# Fitting an antibody to a Flavobacterium sorting domain

The target is a T9SS sorting signal type C domain-containing protein from an unclassified Flavobacterium, possibly just one domain of it. The binder is an antibody Fv with a heavy and a light chain. Every structure and outcome here comes from a model's predictions, with nothing measured in the lab.

Target sequence: TNPVFNSNQVIIYKNPSNDFVINTGNAIMSIVKVFDIRGRLIQEKKAINANHTIINVGDTNEVLLVQITSQDGVVVTKKVIR

Starting design: VH: QVQLVQSGAEVKKPGSSVKVSCKASGYTFSNYTMHWVRQAPGQGLEWIGYILLLVDVIEYNQKFKDKATITADESTNTAYMELSSLRSEDTAVYYCARLWGSEHYWGQGTLVTVSS VL: DIQMTQSPSTLSASVGDRVTITCSASSSIDDPHWYQQKPGKAPKLLIYTTSNLASGVPARFSGSGSGTEFTLTISSLQPDDFATYYCHQMNSNPLTFGQGTKVEVK

Predicted complex (target, then binder):
Amino acid sequence: TNPVFNSNQVIIYKNPSNDFVINTGNAIMSIVKVFDIRGRLIQEKKAINANHTIINVGDTNEVLLVQITSQDGVVVTKKVIR
Amino acid sequence: QVQLVQSGAEVKKPGSSVKVSCKASGYTFSNYTMHWVRQAPGQGLEWIGYILLLVDVIEYNQKFKDKATITADESTNTAYMELSSLRSEDTAVYYCARLWGSEHYWGQGTLVTVSS
Amino acid sequence: DIQMTQSPSTLSASVGDRVTITCSASSSIDDPHWYQQKPGKAPKLLIYTTSNLASGVPARFSGSGSGTEFTLTISSLQPDDFATYYCHQMNSNPLTFGQGTKVEVK
């Protein structure tokens, strides 16, 4: 069977303050990293220890890649548009 | 552990073409950029372009747009770069590299020598 | 195109010296990287995003800067540090490298 933490559990949306809100359902996140399509690290948040977090990546119209690591070390990558 | 293994050195005549391969292992190939960088003898590093399969993007340095063609085969985790209309100034070591975030991995390099 | 200009091009130093290499960008960039390269070898990442030490890199290496001016510092040069160093920007296409700084034995 697939790990509990997979792409379908991850919901990412923008709040009224234009931050990315990340919810992983039943899984607990440890690290979130945000990259541009060239592979450049834009933002990193460590020691989250929660199933939700908020990331501000600034104003951009770029496609971004959000890489989310669970406490168990499972990695999910989601494409988002700023 | 991430590994990038490139095809062997090539000696080519002017006007011909060459296709360099870069086989990746140890990570989900499609989720990371694969860049190509060259270094002529005794010279610095020069970026050629990259491919990112996750979002179907290939970008080139304008200088190399008509020289290089970057492709990838996800079923074999292999990136390719083809150089066309080779000239002596294309003699260089060509690297593939995963230039992603805080962890960068480079292939061992492929020497392409173009001479009559 | 964003040009990356390193200074100096060559630097003669002795073990134990404090070494500073500068990198100037032709327009503002956010987060250059620094690489070390030894003859016949692929480059090795030292510093990512201006000031963050890559995994396994000794603490004697540090990076700083903002805008268009960036530095790589080696606080106490060791025998393993004689090499060529490159700054690198990934802010815009084309991705560019500085011309390199060779650190050699005095």
């Amino acid at each position: 069977t697939n790990p509990v933490f997979n792409s379908n559990q991850v919901i990412i949306y923008k709040n009224p303050s234009n931050d990315f809100v990340i919810n992983t359902g039943n899984a607990i996140m440890s690290i979130v990293k945000v990259f541009d399509i060239r592979g450049r690290l834009i933002q990193e948040k460590k020691a989250i220890n929660a199933n939700h977090t908020i990331i501000n990546v600034g104003d951009t119209n770029e496609v971004l890649l959000v890489q989310i690591t669970s406490q168990d070390g499972v990695v999910v990558t989601k494409k988002v548009i700023r | 552990q991430v590994q990038l293994v490139q095809s062997g050195a090539e000696v080519k005549k002017p006007g011909s073409s060459v296709k360099v391969s870069c086989k990746a292992s140890g990570y989900t190939f499609s989720n990371y950029t694969m860049h190509w960088v060259r270094q002529a003898p005794g010279q610095g590093l020069e970026w050629i372009g990259y491919i990112l399969l996750l979002v179907d993007v290939i970008e080139y340095n304008q200088k190399f747009k008509d020289k290089a063609t970057i492709t990838a085969d996800e079923s074999t985790n292999t990136a390719y770069m083809e150089l066309s209309s080779l000239r002596s100034e294309d003699t260089a070591v060509y690297y593939c590299a995963r230039l992603w975030g805080s962890e960068h991995y480079w292939g061992q390099g492929t020497l392409v020598t173009v001479s009559s | 195109d964003i040009q990356m200009t390193q200074s100096p091009s060559t630097l003669s130093a002795s073990v134990g010296d404090r070494v500073t290499i500068t990198c100037s960008a032709s327009s503002s960039i956010d987060d250059p990287h620094w690489y070390q390269q030894k003859p016949g070898k692929a480059p090795k990442l030292l510093i990512y995003t201006t000031s963050n030490l890559a995994s396994g890199v000794p603490a004697r290496f540090s990076g700083s800067g903002s805008g268009t001016e960036f530095t790589l510092t080696i606080s106490s040069l060791q025998p393993d540090d004689f090499a060529t160093y490159y700054c690198h920007q990934m802010n815009s296409n084309p991705l560019t490298f500085g011309q390199g700084t060779k650190v050699e034995v005095k």

Numbering runs sequentially along each chain. Binder residues are labelled heavy or light, and all others belong to the target.

The starting design sits over a target loop running from Asp36 to Arg40. Heavy Thr33, His35, Tyr50, Leu52 and Val57 gather around Ile37 and Arg38, while light Asp30, Asp31, Met90 and Asn91 meet Arg40. Heavy Trp100 lies against Phe35, Gly39 and Leu65. On the nearby strands, heavy Tyr32 hydrogen-bonds to Gln67, heavy Leu54 touches Leu65, and heavy Val55 rests on Lys79.

Each mutant is built on and compared with the template, the best design so far.

## Mutant 1: Heavy 99 and light 31

In simulations, changing heavy leucine 99 to phenylalanine and light aspartate 31 to asparagine makes predicted binding less favorable. Heavy 99 only grazes Arg38 and Gly39 with either side chain. Neutral light Asn31 gives up the salt bridge to Arg40, and light Asn91 loses its hydrogen bond there too. The cost could come from either mutation.

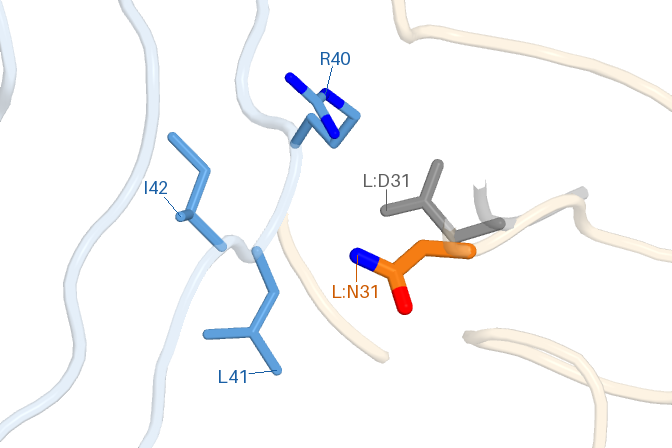
Light aspartate 31 to asparagine near Arg40, Leu41 and Ile42, with the old side chain gray, the new one orange and target residues blue. Throughout, dashed lines are the polar contacts of just the one model drawn; the text goes by what most predictions agree on, which may be fewer bonds.

## Mutant 2: Heavy 33 and light 91

Here's what heavy threonine 33 to serine and light asparagine 91 to aspartate do: they leave predicted affinity about the same. Heavy Ser33 trades packing on Arg38 for a hydrogen bond to its backbone. Light Asp91 turns a hydrogen bond with Arg40 into a salt bridge. Both swap one contact for another, which may explain the tie, and neither is kept.

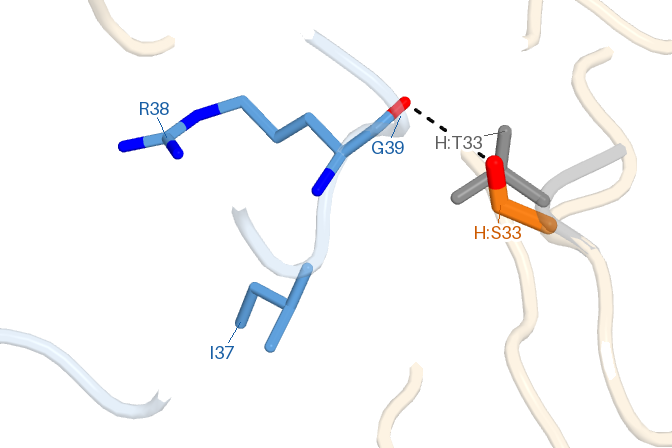
Heavy threonine 33 to serine beside Ile37, Arg38 and Gly39.

## Mutant 3: Light 31

Here light aspartate 31 to proline holds modelled binding roughly steady. Proline loses both the packing and the salt bridge with Arg40, and light Met90 drops its backbone hydrogen bond to Arg38. The template stays, but this salt bridge looks dispensable, so its loss alone probably doesn't explain mutant 1.

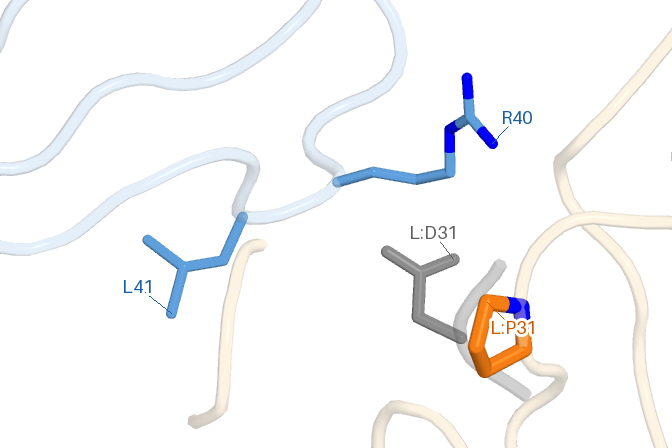
Light aspartate 31 to proline near Arg40 and Leu41.

## Mutant 4: Light 49 and 90

With light threonine 49 to tryptophan and light methionine 90 to glutamine, predicted binding worsens. Light Thr49 has no stable contact, whereas tryptophan reaches Leu41 and Ile42 and hydrogen-bonds to the Leu41 backbone. Light Gln90, however, only brushes Arg40 and lacks methionine's backbone bond to Arg38. Gains at the rim may not repay losses at the loop, though the two mutations aren't separated.

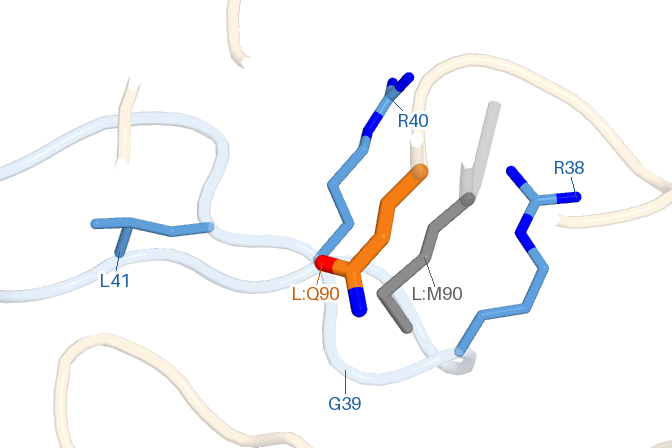
Light methionine 90 to glutamine with Arg38, Gly39, Arg40 and Leu41.

## Mutant 5: Light 49

The light threonine 49 to isoleucine mutant is predicted to bind about as well as the template. Isoleucine finds a hydrophobic partner in Leu41. Elsewhere, heavy Thr33 bonds to the Arg38 backbone and heavy Leu54 reaches Thr77, while light Asn91 lets go of Arg40. The shuffle brings no clear benefit and isn't carried forward.

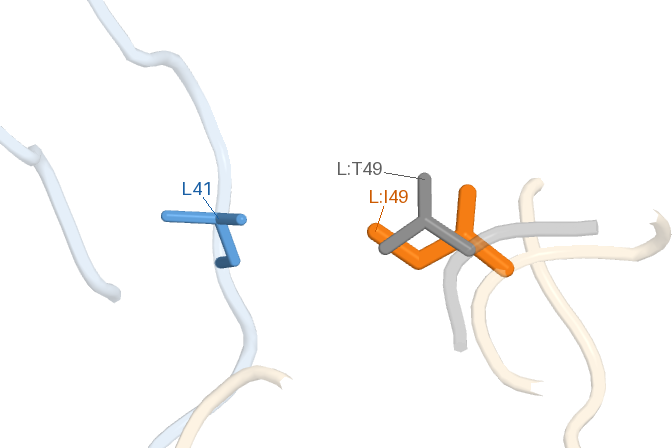
Light threonine 49 to isoleucine next to Leu41.

## Mutant 6: Heavy 33 and 102

Changing heavy threonine 33 to glutamine and heavy serine 102 to alanine lowers predicted affinity sharply. The model can't place this antibody reliably, so there are no new contacts to read. In the template, heavy Thr33 sits against Arg38 and heavy Ser102 has no lasting target contact. Glutamine may be too long for its spot, but the alanine could also unsettle its own loop.

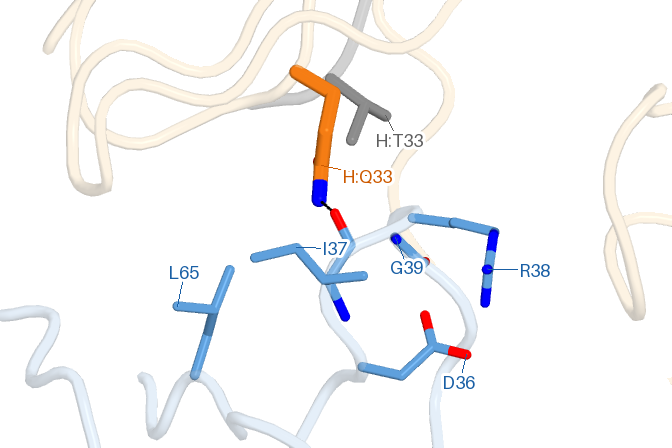
Heavy threonine 33 to glutamine, shown with Asp36, Ile37, Arg38, Gly39 and Leu65.

## Mutant 7: Heavy 33 and light 92

Here heavy threonine 33 to asparagine and light serine 92 to aspartate raise modelled binding. Heavy Asn33 replaces packing on Arg38 with a hydrogen bond to its backbone, a natural job for a short amide. Light 92, previously out of contact, now brings a negative charge just within reach of Arg38. Light Met90 gains a backbone hydrogen bond to Arg40, and light Asp30 loses its salt bridge.

Serine at heavy 33 also bonds to the Arg38 backbone in mutant 2 without a net gain, so the bond alone may not be the explanation. Both mutations enter the template.

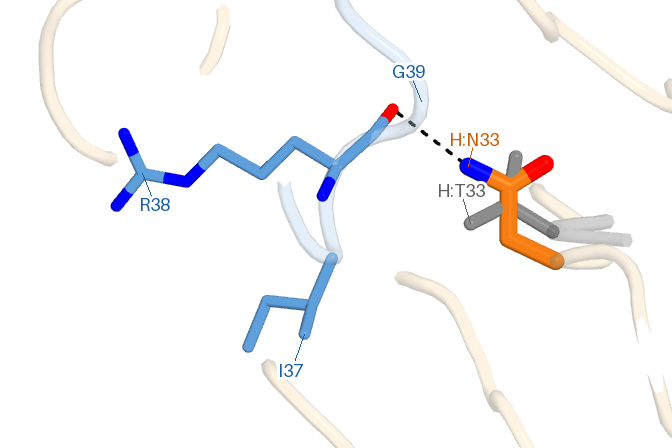
Heavy threonine 33 to asparagine beside Ile37, Arg38 and Gly39.

## Mutant 8: Heavy 55 and 100

With heavy valine 55 to leucine and heavy tryptophan 100 to tyrosine, predicted binding gets much worse. Heavy Leu55 keeps Lys79 and adds Ile37. Heavy Tyr100 still covers Phe35 and Gly39 but misses Leu65, as does heavy Leu54. Light Met90 picks up packing on Arg38 but loses its backbone bonds to Arg38 and Arg40, and light Asp30 regains its salt bridge. Uncovering hydrophobic Leu65 is a plausible part of the cost.

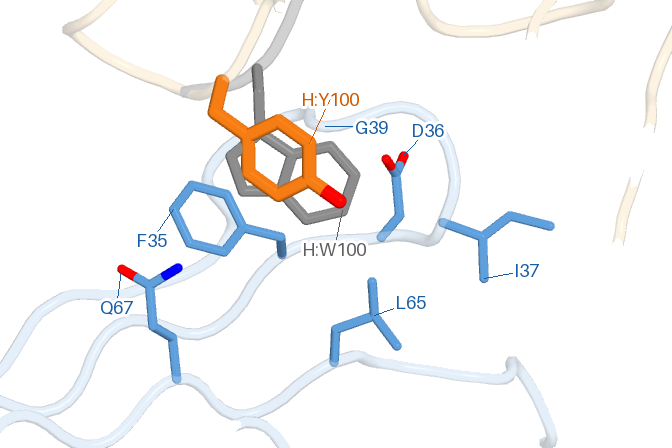
Heavy tryptophan 100 to tyrosine among Phe35, Asp36, Ile37, Gly39, Leu65 and Gln67.

## Mutant 9: Heavy 100

With heavy tryptophan 100 to tyrosine as its only mutation, the antibody is predicted to bind less favorably than the template. This time tyrosine touches Phe35, Gly39 and Leu65, just as tryptophan does, yet the same shifts recur at heavy Leu54, light Met90 and light Asp30. The broader indole ring probably fills this patch better and seats its neighbors. The drop is milder than in mutant 8, suggesting that heavy Leu55 adds to the damage there.

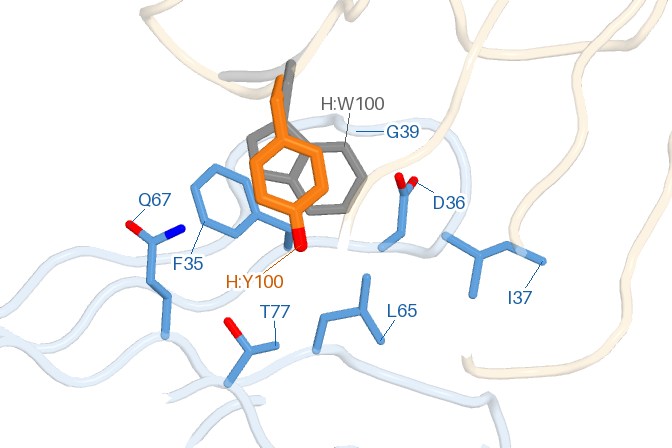
Heavy tryptophan 100 to tyrosine with Phe35, Asp36, Ile37, Gly39, Leu65, Gln67 and Thr77.

## Mutant 10: Heavy 32 and light 30

Here's what heavy tyrosine 32 to lysine and light aspartate 30 to isoleucine do: they lower predicted affinity. Flexible heavy Lys32 only skims Gln67, where tyrosine makes a hydrogen bond. Light 30 is at the fringe of Arg40 before and after. The missing bond is the likelier cause, though removing a negative charge near an arginine could contribute.

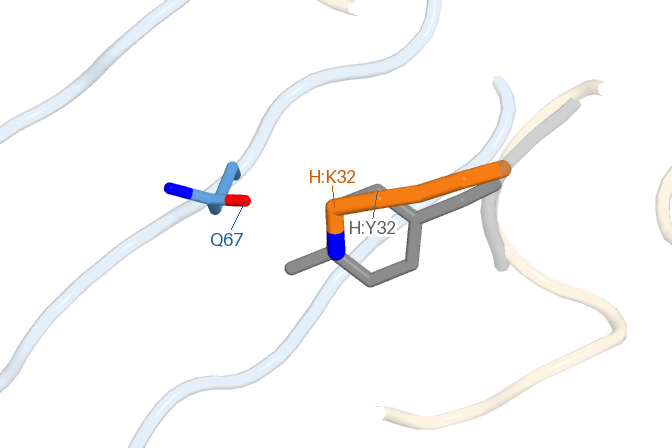
Heavy tyrosine 32 to lysine near Gln67.

## Mutant 11: Heavy 32 and 99

Here heavy tyrosine 32 to phenylalanine and heavy leucine 99 to serine weaken modelled binding. Phenylalanine keeps the ring but lacks the hydroxyl, and the Gln67 bond disappears again. Heavy 99 remains marginal to Arg38 and Gly39, while light Met90 adds packing on Arg38. This hints that the hydroxyl matters, although shrinking heavy 99 might also loosen the antibody's own structure.

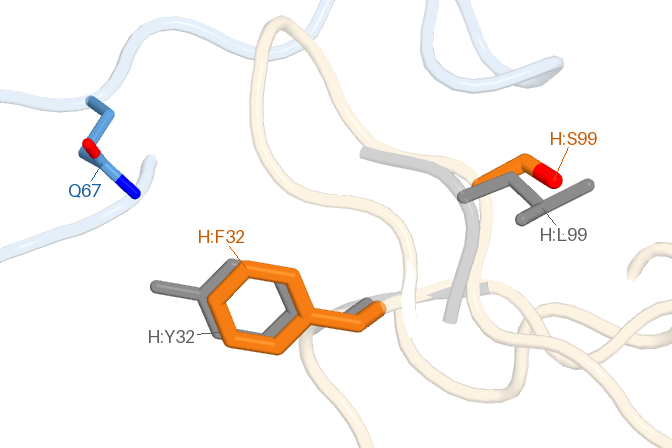
Heavy leucine 99 to serine and heavy tyrosine 32 to phenylalanine, shown with Gln67.

## Mutant 12: Heavy 55 and light 90

With heavy valine 55 to alanine and light methionine 90 to leucine, predicted binding improves. Heavy Ala55 eases off Lys79, making only glancing contact with it, Ile37 and Val63. Its neighbors gain packing, heavy Leu52 on Leu65 and heavy Leu54 on Thr77. Light Leu90 keeps the backbone bonds to Arg38 and Arg40 and now lies against both residues.

The smaller alanine may let its loop settle closer, and leucine suits the hydrocarbon stems of arginines. The credit can't be divided, and both mutations join the template.

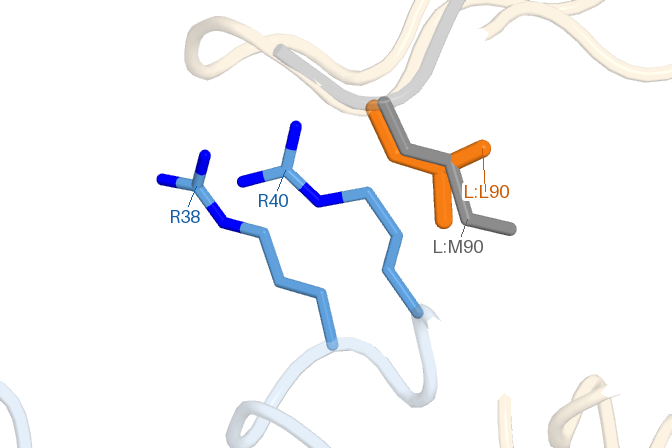
Light methionine 90 to leucine beside Arg38 and Arg40.

## Mutant 13: Heavy 50

The heavy tyrosine 50 to leucine mutant is predicted to bind more favorably than the template. Leucine gives up contact with Ile37 but stays against Arg38. Meanwhile heavy Asn33 gains a hydrogen bond to the Ile37 backbone, and heavy His35 regains its bond to the Arg38 backbone. Removing the bulky ring seems to let the target loop nestle against these polar side chains. This mutant becomes the template.

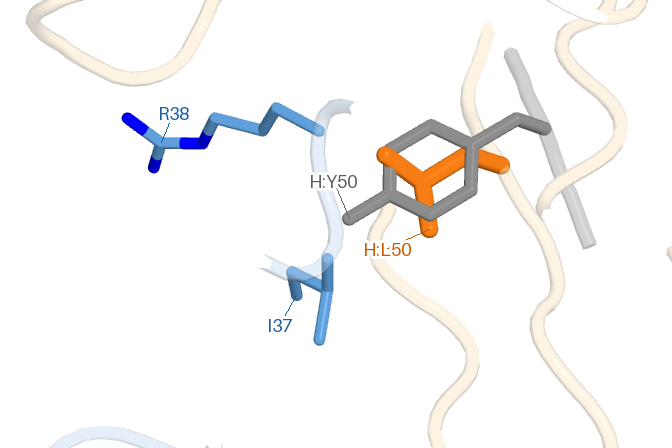
Heavy tyrosine 50 to leucine beside Ile37 and Arg38.

## Mutant 14: Heavy 32 and 50

Changing heavy tyrosine 32 to valine and heavy leucine 50 to phenylalanine lowers predicted affinity. Heavy Val32 no longer reaches Gln67. Heavy Phe50 restores packing on Ile37, but the heavy His35 bond to the Arg38 backbone goes, as does the light Leu90 backbone bond to Arg40. A ring at heavy 50 may again crowd the loop, though either mutation could account for the drop.

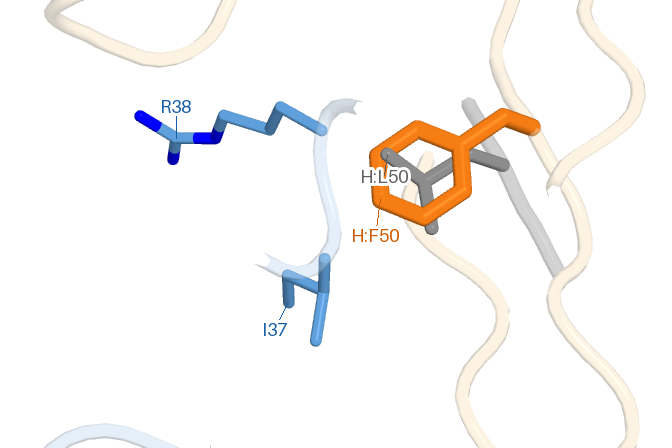
Heavy leucine 50 to phenylalanine beside Ile37 and Arg38.

## Mutant 15: Light 90

Here light leucine 90 to aspartate keeps modelled binding about level. Aspartate forms a salt bridge with Arg40, still lies against it, and retains the backbone bond to Arg38. Heavy Leu50 and Glu59 also gain packing on Ile37.

In exchange, light 90 gives up its backbone bond to Arg40 and its packing on Arg38. Arg38 also loses hydrogen bonds with heavy His35 and light Asn91, and a salt bridge with heavy Glu59. The gains and losses appear to cancel, so leucine stays.

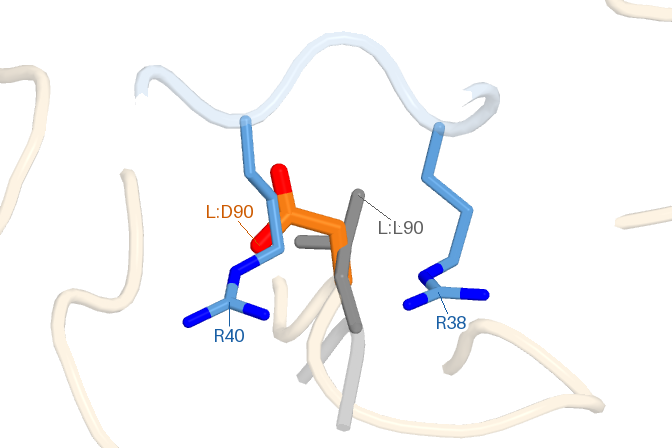
Light leucine 90 to aspartate beside Arg38 and Arg40.

## The final design

The best design is mutant 13, which carries heavy Asn33, Leu50 and Ala55 with light Leu90 and Asp92. It is predicted to bind far better than the start, and its interface is modelled with confidence.

Final sequence: VH: QVQLVQSGAEVKKPGSSVKVSCKASGYTFSNYNMHWVRQAPGQGLEWIGLILLLADVIEYNQKFKDKATITADESTNTAYMELSSLRSEDTAVYYCARLWGSEHYWGQGTLVTVSS VL: DIQMTQSPSTLSASVGDRVTITCSASSSIDDPHWYQQKPGKAPKLLIYTTSNLASGVPARFSGSGSGTEFTLTISSLQPDDFATYYCHQLNDNPLTFGQGTKVEVK

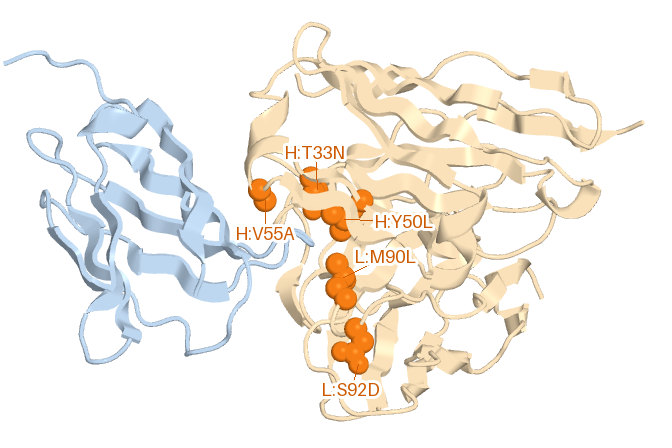
The whole final complex, with the target pale blue, the binder pale orange and the side chains that differ from the start as orange spheres.

## What this target wants

The predictions favor a close grip on the loop from Ile37 to Arg40, centered on Arg38. Compact polar side chains at heavy 33 and 35, asparagine and histidine, bond to its backbone, while heavy Gly101 pairs backbone to backbone with Gly39. Leucines at heavy 50, light 90 and light 95 pack around Arg38, and heavy Glu59 meets its charge.

Beside the loop, they favor hydrophobic cover for Phe35, Ile37 and Leu65, supplied by heavy Trp100, Leu52, Leu54 and Val57. A small residue seems to suit heavy 55. Tyrosine looks worth keeping at heavy 32 for its bond to Gln67, since every mutant replacing it fares worse, although each carries a second mutation.

The predictions argue against tyrosine at heavy 100 and heavy 50, and more tentatively against phenylalanine at heavy 50 or glutamine at heavy 33. Adding salt bridges to Arg40 or reaching out to Leu41 brings no clear gain, so a snug fit around the loop appears to be the better investment.